# Recognizing an arginine-rich face of a NERD domain

A proline sits in a loop at the center of this site, its nonpolar ring surrounded by charged side chains, most of them arginines. It belongs to the target, a NERD domain-containing protein from Streptomyces calidiresistens. The binder is a helical miniprotein of 78 residues. Every structure and outcome here comes from computation, and none is a laboratory measurement.

Target sequence: MGTALDRLEPAGRRTLHSLPLPARAVLAHLTIGPGGVFAVHTVHAGGAPVVIGAPAGAEPAGDLIRVGSRTEPHPRLARRAAVRAARVLGRAAGEPVEVRPVLAVVAGRIRMVRRPADLPVLDMTDGTPPAVLDRGTPVLKPDRVEYLHALARDRRNWREE

Starting binder sequence: HVELSKSAEYLIQLAPDEVAEEGKKIVEGMTKTIKKEGLDIDKVMQEVLVAVHTIDEPKEYLKALKKKFKEAIKRAQQ

Modelled complex:
């Protein structure tokens, strides 16, 4: 996932990998492009079915998903990682920085019972390109992308000293 | 050093930042207890995870974590 994102990125999009977060969490990927700043949380399903948005009357939508026989809290972890990344970047930039969560499923057979609100789901098994995150009205100009990337690549900004 | 199941690691990551270290210690301690009693670690952790995953308030999270562990262990012993 990470290396492929680096090699396949269009001009004007930057991706960072394995960024440390507060409370010993690790952000798998942070990608910065015309569509915004995204914290990409990966789900490695190992060929298992992935059920998102449980049937009506089941678990609260968007907070848990099923991966094979196991219930896993990937949507909540993705949202938490985005909030933590926004805090780190906002502190480094000296101004608020919006970071949006993304759930990326690797090697999973996705069944979307209900699409989570404000949480894009990418099927990396079928080659959904990261460029889909840039569709719509651009929110970041190229110089803003490079500025935020420079802040994000500085590992000192991710430490909680 | 305690070897953790996937569900236990998710539980640690779910804790609000303010209580992350305390939550980690609780999960690690309970993992040892569950192993010592020969109980199904993943079953207990899954039950607790489902019960606490929506709690954002740090003190409420810790209170619920302790309570749900006790309840899940008791059910597993039956």
């Amino acid at each position: 996932m990470g290396t492929a994102l680096d090699r396949l990125e269009p001009a004007g999009r930057r991706t960072l990998h394995s960024l440390p977060l507060p409370a010993r969490a690790v952000l798998a990927h942070l990608t910065i492009g015309p569509g915004g700043v995204f914290a990409v949380h990966t789900v490695h399903a190992g060929g298992a079915p992935v059920v998102i948005g449980a049937p009506a009357g089941a678990e609260p939508a968007g907070d848990l998903i099923r991966v094979g026989s196991r219930t896993e809290p990937h949507p909540r972890l993705a949202r938490r990682a985005a909030v933590r990344a926004a805090r780190v970047l906002g502190r480094a930039a000296g101004e608020p920085v919006e970071v949006r969560p993304v759930l990326a499923v690797v090697a999973g057979r996705i069944r979307m019972v209900r699409r989570p609100a404000d949480l894009p789901v990418l099927d990396m098994t079928d080659g959904t390109p990261p460029a889909v995150l840039d569709r719509g009205t651009p929110v970041l100009k190229p110089d803003r992308v490079e500025y935020l990337h420079a802040l994000a690549r500085d590992r000192r900004n991710w430490r909680e000293e | 050093h305690v070897e953790l199941s996937k569900s236990a690691e998710y539980l640690i990551q779910l804790a609000p930042d303010e209580v992350a270290e305390e939550g980690k210690k609780i999960v690690e301690g309970m993992t040892k207890t569950i192993k010592k009693e020969g109980l199904d670690i993943d079953k207990v952790m899954q039950e607790v995870l489902v019960a606490v995953h929506t709690i954002d308030e740090p003190k409420e999270y810790l209170k619920a974590l302790k309570k749900k562990f006790k309840e899940a262990i008791k059910r597993a012993q039956q």

Substitutions are always in the binder, and each candidate is built on and compared with the current lead, initially the starting design.

## The Arg70 edge

The first candidate is Ser7Met/Ala20Glu/Thr54Ser. Ser7 hydrogen-bonds to target Arg70, Ala20 grazes target Ala23, and Thr54 brushes target Asp63 and Arg76. There is reason to expect that this set strengthens binding, and it becomes the current lead. Met7 lies against Arg70, while Glu20 rests on Ala23 and hydrogen-bonds to its backbone. The longer side chains may outweigh a lost salt bridge from binder Asp42 to Arg70, though no substitution can be credited alone.

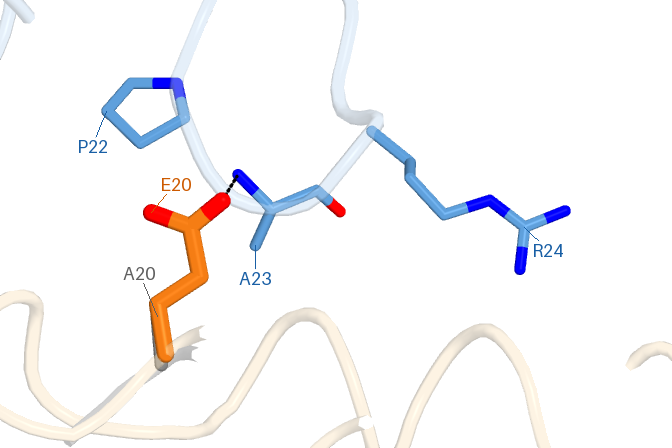
Ala20Glu beside target Pro22, Ala23 and Arg24, with the old side chain gray, the new one orange and the target blue. Dashes in these pictures mark polar contacts in a single prediction; the discussion ignores those that don't recur across predictions.

Met7Glu/Gln46Leu/Leu49Phe alters the contact with target Arg70, a hydrogen bond from Gln46 to the backbone of target Thr71, and the packing of Leu49 on the target's central proline, Pro73. With these changes, predicted affinity falls sharply. Glu7 gains a salt bridge and Phe49 spreads over target Leu64 and Thr71 through Pro73, but Leu46 loses its hold. Added contacts need not mean a better fit.

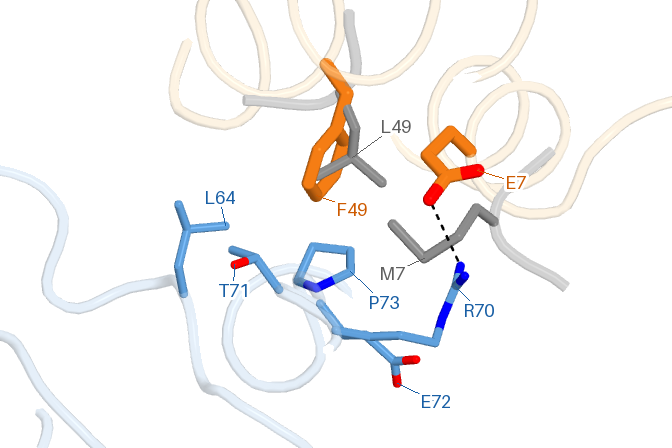
Leu49Phe and Met7Glu with target Leu64, Arg70, Thr71, Glu72 and Pro73.

In Lys6Glu/Ser54Thr/Arg75Glu, Lys6 starts near the like-charged target Arg70, Ser54 skims target Arg76, and Arg75 has no lasting contact. What this produces in the model is weaker binding. Glu6 pairs with Arg70 but also approaches target Glu72, perhaps exchanging one repulsion for another, and binder Gln46 stops packing on Thr71.

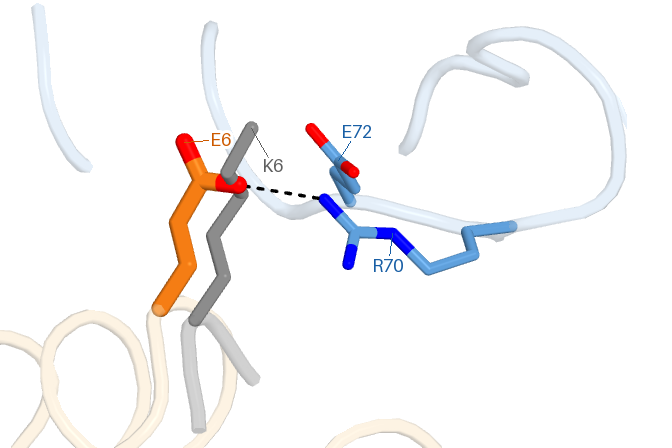
Lys6Glu near target Arg70 and Glu72.

## Around Pro73

Met7Ser/Tyr10His/Leu14Ala changes the binder's first helix. Met7 covers target Arg70, Tyr10 hydrogen-bonds to target Glu72 and His74 while resting on Pro73, and Leu14 lies across target Pro73, Arg76 and Leu77. The variant is predicted to bind worse. Ser7 hardly reaches Arg70, His10 lacks the tyrosine's hydrogen bonds and its contact with His74, and Ala14 makes only a backbone bond. The smaller side chains probably cover too little surface.

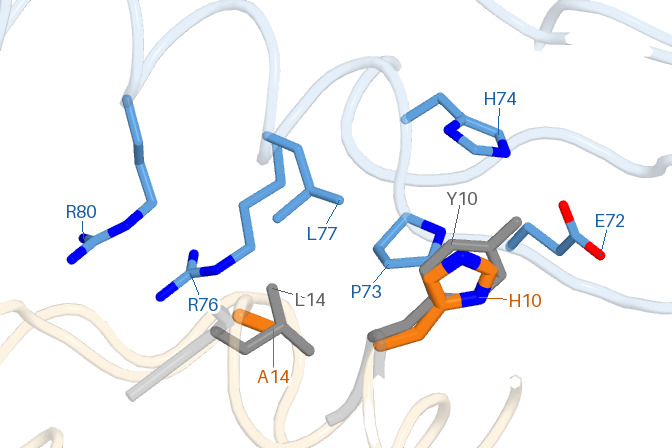
Tyr10His and Leu14Ala against target Glu72, Pro73, His74, Arg76, Leu77 and Arg80.

Leu14Ala alone removes that same leucine, whose backbone also bonds to target Arg80. The computed effect on binding is about neutral, and the lead stands. Ala14 bonds through its backbone to target Arg76 instead. The leucine's packing seems dispensable, which points to positions 7 and 10 for the preceding loss.

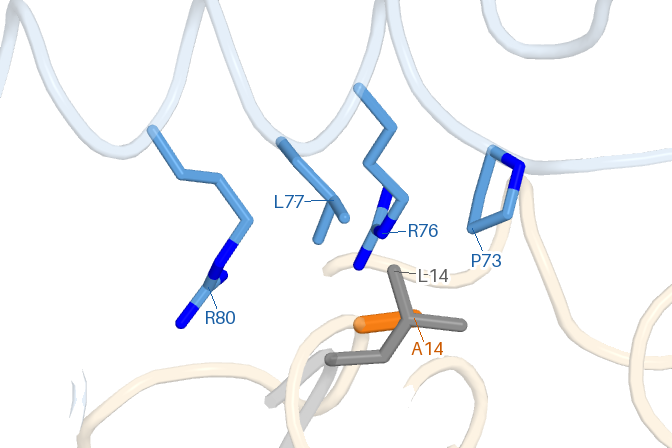
Leu14Ala beside target Pro73, Arg76, Leu77 and Arg80.

## The binder's third helix and the Thr71 strand

Asp42Arg replaces an acid that lightly touches target Arg70. The model suggests that this leaves affinity lower than before. Two positive charges now lie close, and binder Gln46 loses its packing on target Thr71, so repulsion plausibly disturbs this edge.

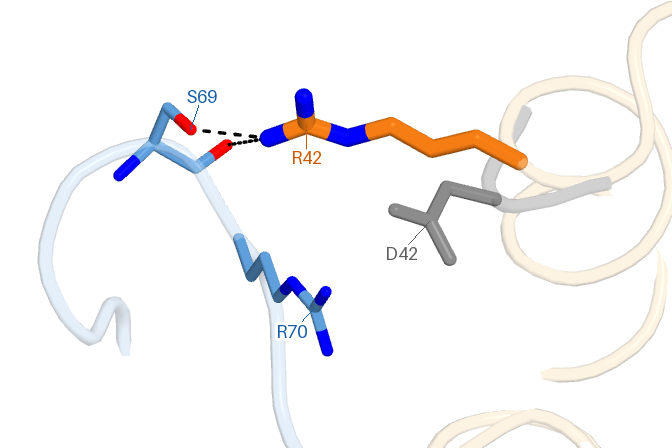
Asp42Arg near target Ser69 and Arg70.

Met7Ala/Gln46Asn/Ile55Glu changes the residues on target Arg70 and Thr71, plus one at the fringe of target Arg76. There is reason to expect much weaker binding. Ala7 and Asn46 scarcely reach their partners, and Glu55 gains no salt bridge. Asparagine retains the amide but is probably one carbon too short to bond to the strand.

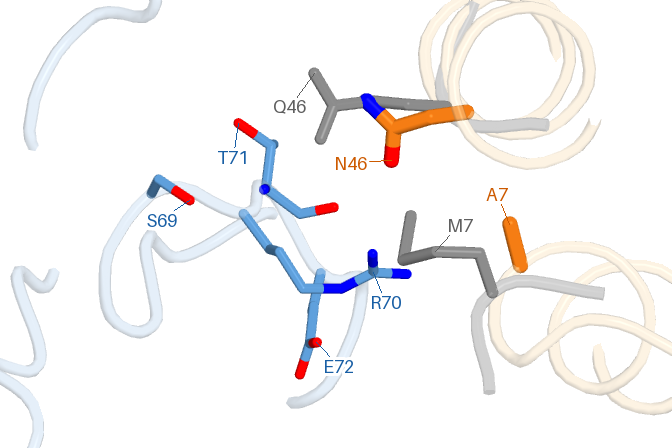
Gln46Asn and Met7Ala along target Ser69, Arg70, Thr71 and Glu72.

## The Glu72 and His74 surface

Tyr10Asp/Glu20Pro/Gln46Ser replaces hydrogen-bond partners of target Glu72 and His74, Ala23, and Thr71, respectively. In this event, predicted affinity drops steeply. All those bonds disappear, and Asp10, although touching target Pro73 and Leu77, puts a negative charge near Glu72. Any of these changes could contribute.

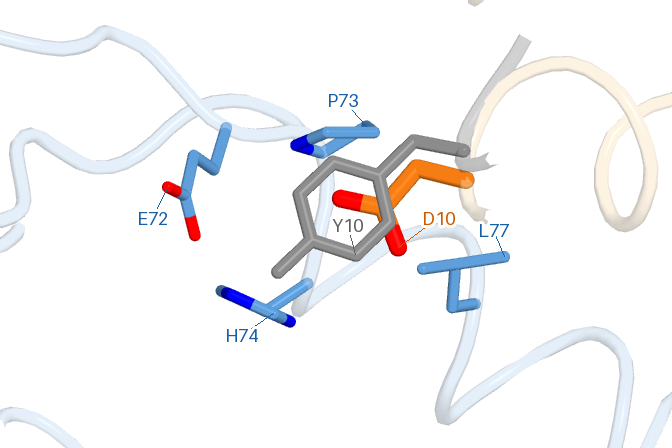
Tyr10Asp with target Glu72, Pro73, His74 and Leu77.

Tyr10Asp/Lys24Arg/Asp42Glu exchanges the same tyrosine and two residues that graze target Arg24 and Arg70. What it yields is far weaker modelled binding. Glu42 forms a salt bridge with Arg70, and binder Arg24 bonds to the backbone of target Ala23 while nearing the like-charged target Arg24. Asp10 again faces Glu72, making it the common suspect in both candidates.

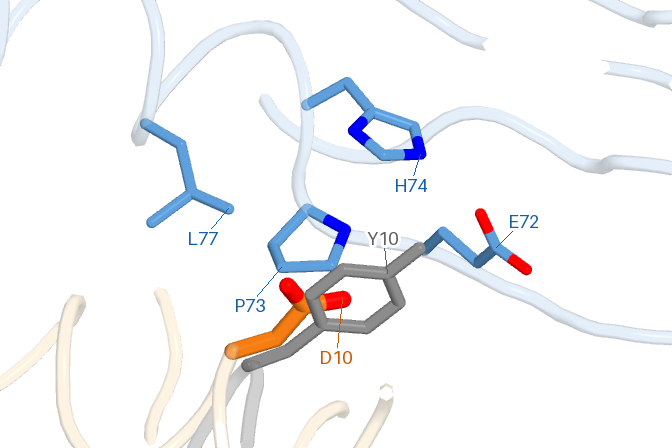
Tyr10Asp amid target Glu72, Pro73, His74 and Leu77.

Leu49Phe alone enlarges a residue resting on target Pro73. This variant is expected to bind far worse, and no reliable bound arrangement emerges. The space may suit leucine but not a rigid ring, and this substitution could account for the earlier loss with Met7Glu/Gln46Leu/Leu49Phe.

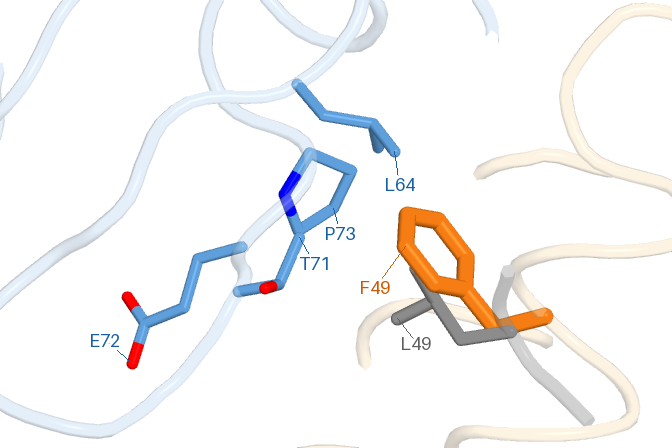
Leu49Phe by target Leu64, Thr71, Glu72 and Pro73.

Tyr10Phe/Leu14Ala/Glu20Ser removes the hydroxyl bonded to target Glu72 and His74, the leucine on target Leu77, and the glutamate on target Ala23. The predicted effect is roughly neutral, so the lead is unchanged. Phe10 still covers Glu72, Pro73 and His74, suggesting that the ring matters more than its hydroxyl. New contacts elsewhere, including a salt bridge from binder Asp42 to Arg70, may offset Ser20's poor reach.

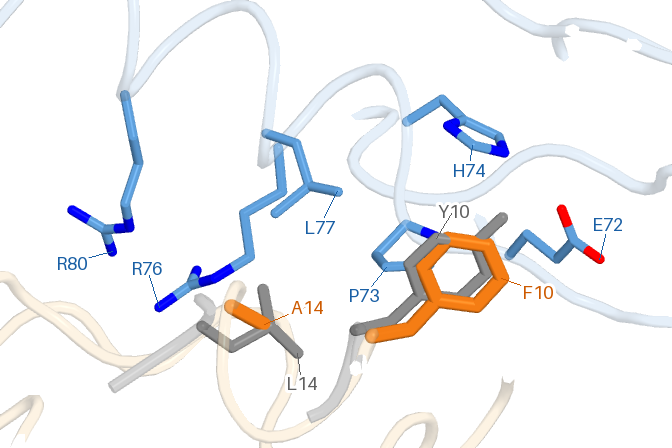
Tyr10Phe and Leu14Ala over target Glu72, Pro73, His74, Arg76, Leu77 and Arg80.

Tyr10Val/Gln13Trp/Gln46Leu alters that ring, a glutamine skimming target Leu77, Arg80 and Arg84, and the bond to target Thr71. The model suggests affinity far lower than before and cannot place the binder with confidence. Valine cannot supply a flat face, nor leucine a side-chain hydrogen bond, but the cause remains unresolved.

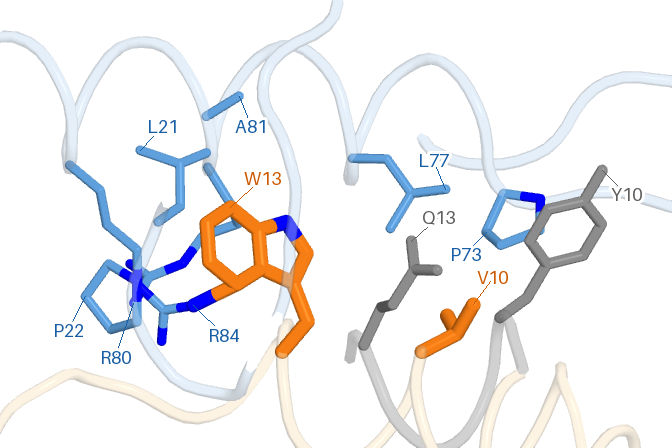
Gln13Trp and Tyr10Val among target Leu21, Pro22, Pro73, Leu77, Arg80 and Arg84.

Tyr10Leu/Gln13Asp/Ser54Pro changes the tyrosine and glutamine again, along with the serine near target Arg76. There is reason to expect a large loss of binding. Asp13 bonds to the backbone of target Ala25, but Leu10 misses Pro73, and binder Asp17 loses its salt bridge to target Arg80. Nonpolar character alone may be insufficient at position 10.

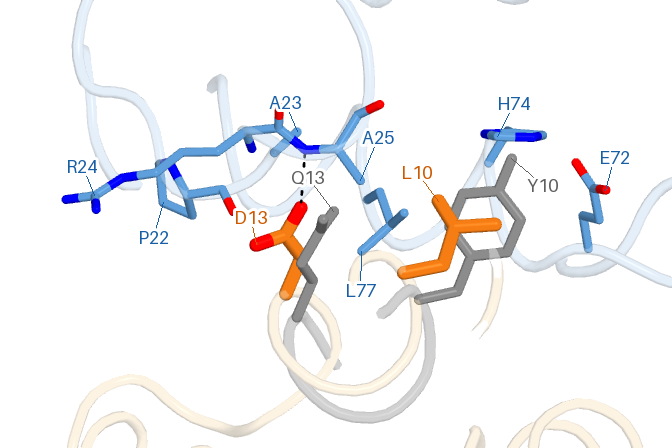
Tyr10Leu and Gln13Asp near target Ala23, Arg24, Ala25, Glu72, His74 and Leu77.

## The Leu64 patch

His53Val replaces a loop residue that lies on target Asp63 and Leu64 and bonds through its backbone to target Arg76. With this substitution, affinity will probably increase, and the candidate becomes the current lead. Val53 keeps those contacts and also packs against target Pro60 and Arg76, while binder Ser54 gains a hydrogen bond to Asp63. A compact, branched side chain apparently nestles better into this partly nonpolar patch.

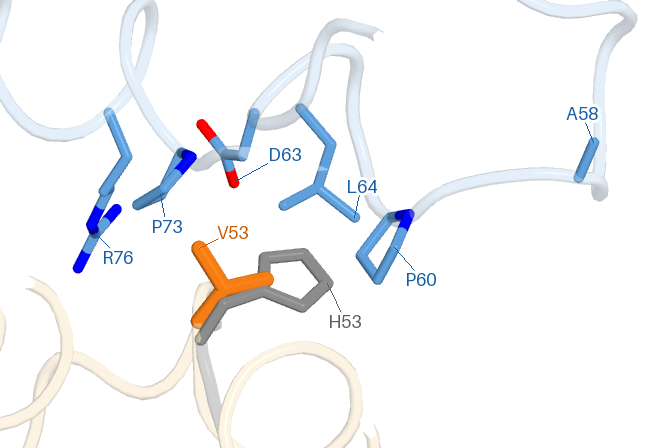
His53Val among target Ala58, Pro60, Asp63, Leu64, Pro73 and Arg76.

## The Ala23 loop and its surroundings

Gln13Phe replaces a glutamine now resting on target Ala25. What it produces is weaker predicted binding. Phe13 touches both Ala23 and Ala25 of the target, so the contacts do not explain the decline.

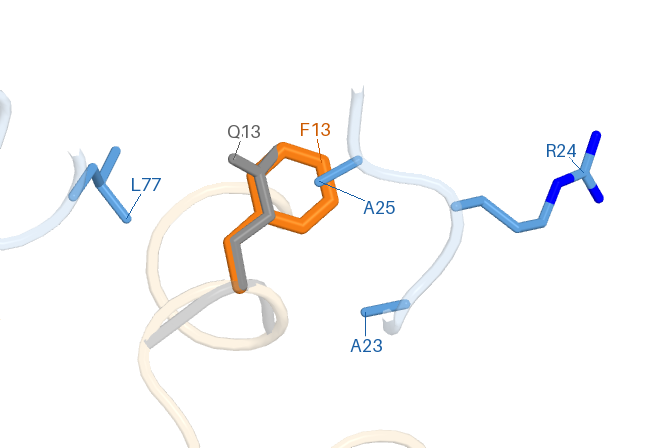
Gln13Phe beside target Ala23, Arg24, Ala25 and Leu77.

Leu4Phe/Gln13Phe/Asp42Gly combines that substitution with changes to Leu4, which grazes target Arg24, and Asp42, now salt-bridged to target Arg70. The variant is computed to bind worse. Phe13 packs widely, reaching target Leu21, Leu77, Arg80 and Arg84, yet again brings no evident benefit. Phe4 and Gly42 make no stable contact, and the lost salt bridge may add to the cost.

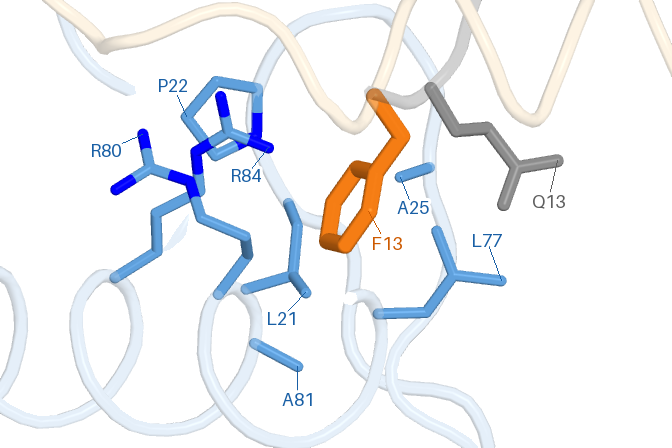
Gln13Phe among target Leu21, Ala25, Leu77, Arg80, Ala81 and Arg84.

Glu9Lys reverses a charge on the outskirts of target Arg24. The modelled effect is essentially neutral, and the lead is retained. Lys9 makes no persistent contact, consistent with a peripheral position.

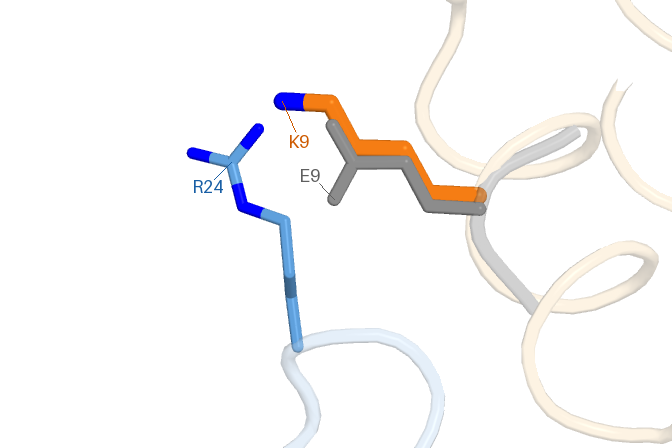
Glu9Lys near target Arg24.

Pro16Ser/Glu20Asp/Asp42Asn changes a proline brushing target Arg80, the glutamate on target Pro22 and Ala23, and the acid paired with target Arg70. The model suggests that affinity ends up lower. Asp20 loses the bond to Ala23, Asn42 loses the salt bridge, and binder Val50 leaves target Leu64. Since Ser20 was tolerated in another combination, the lost charge at position 42 may matter more.

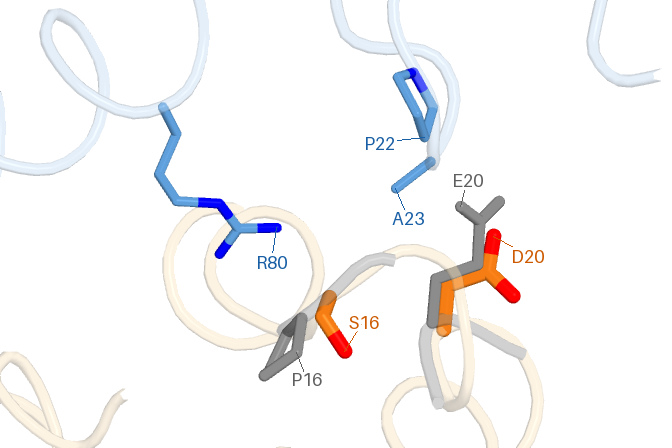
Glu20Asp and Pro16Ser with target Pro22, Ala23 and Arg80.

Ala15Gly/Lys24Glu/Glu28Val alters an alanine whose backbone bonds to target Arg80, and two residues at the margin of target Arg24. There is reason to expect far weaker binding, with no dependable model of the complex. Glycine might loosen the loop and valine the second helix, but there are no contacts to test either idea.

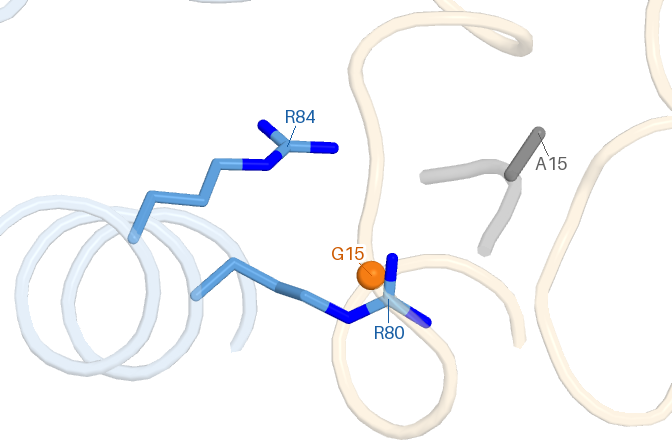
Ala15Gly, overlaid on the lead's pose, near target Arg80 and Arg84.

## What the target asks of a binder

The best design carries Ser7Met/Ala20Glu/His53Val/Thr54Ser. It is predicted to bind far better than the starting design, through a confidently modelled interface.

Final binder sequence: HVELSKMAEYLIQLAPDEVEEEGKKIVEGMTKTIKKEGLDIDKVMQEVLVAVVSIDEPKEYLKALKKKFKEAIKRAQQ

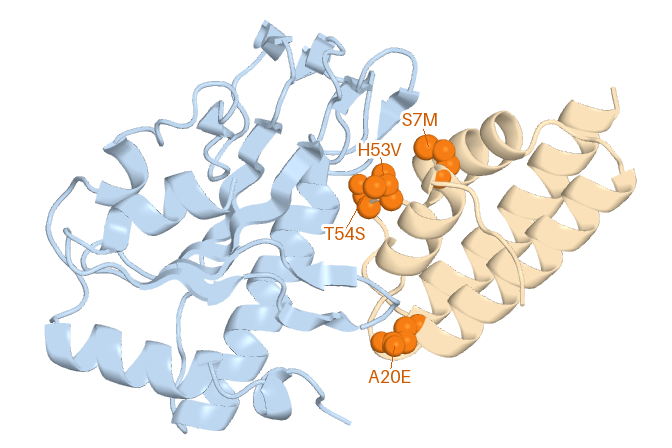
The whole final complex, with the target pale blue, the binder pale orange and side chains that differ from the start as orange spheres.

The predictions favor shape over sheer bulk: tyrosine or phenylalanine at binder position 10 and leucine at 49 around target Pro73, and valine at 53 against target Pro60 and Leu64. With less certainty, since these never changed alone, they favor methionine at 7 on target Arg70 and glutamine at 46 for the backbone of target Thr71.

In the best model, binder acids meet the surrounding target arginines: Asp42 with Arg70, Asp56 with Arg76, and Asp17 with Arg84 and Arg87, although the last two acids were never varied. Binder positions 9 and 14 appear tolerant. The predictions argue against phenylalanine at 13 or 49, arginine at 42, and probably an acid or an aliphatic side chain at 10.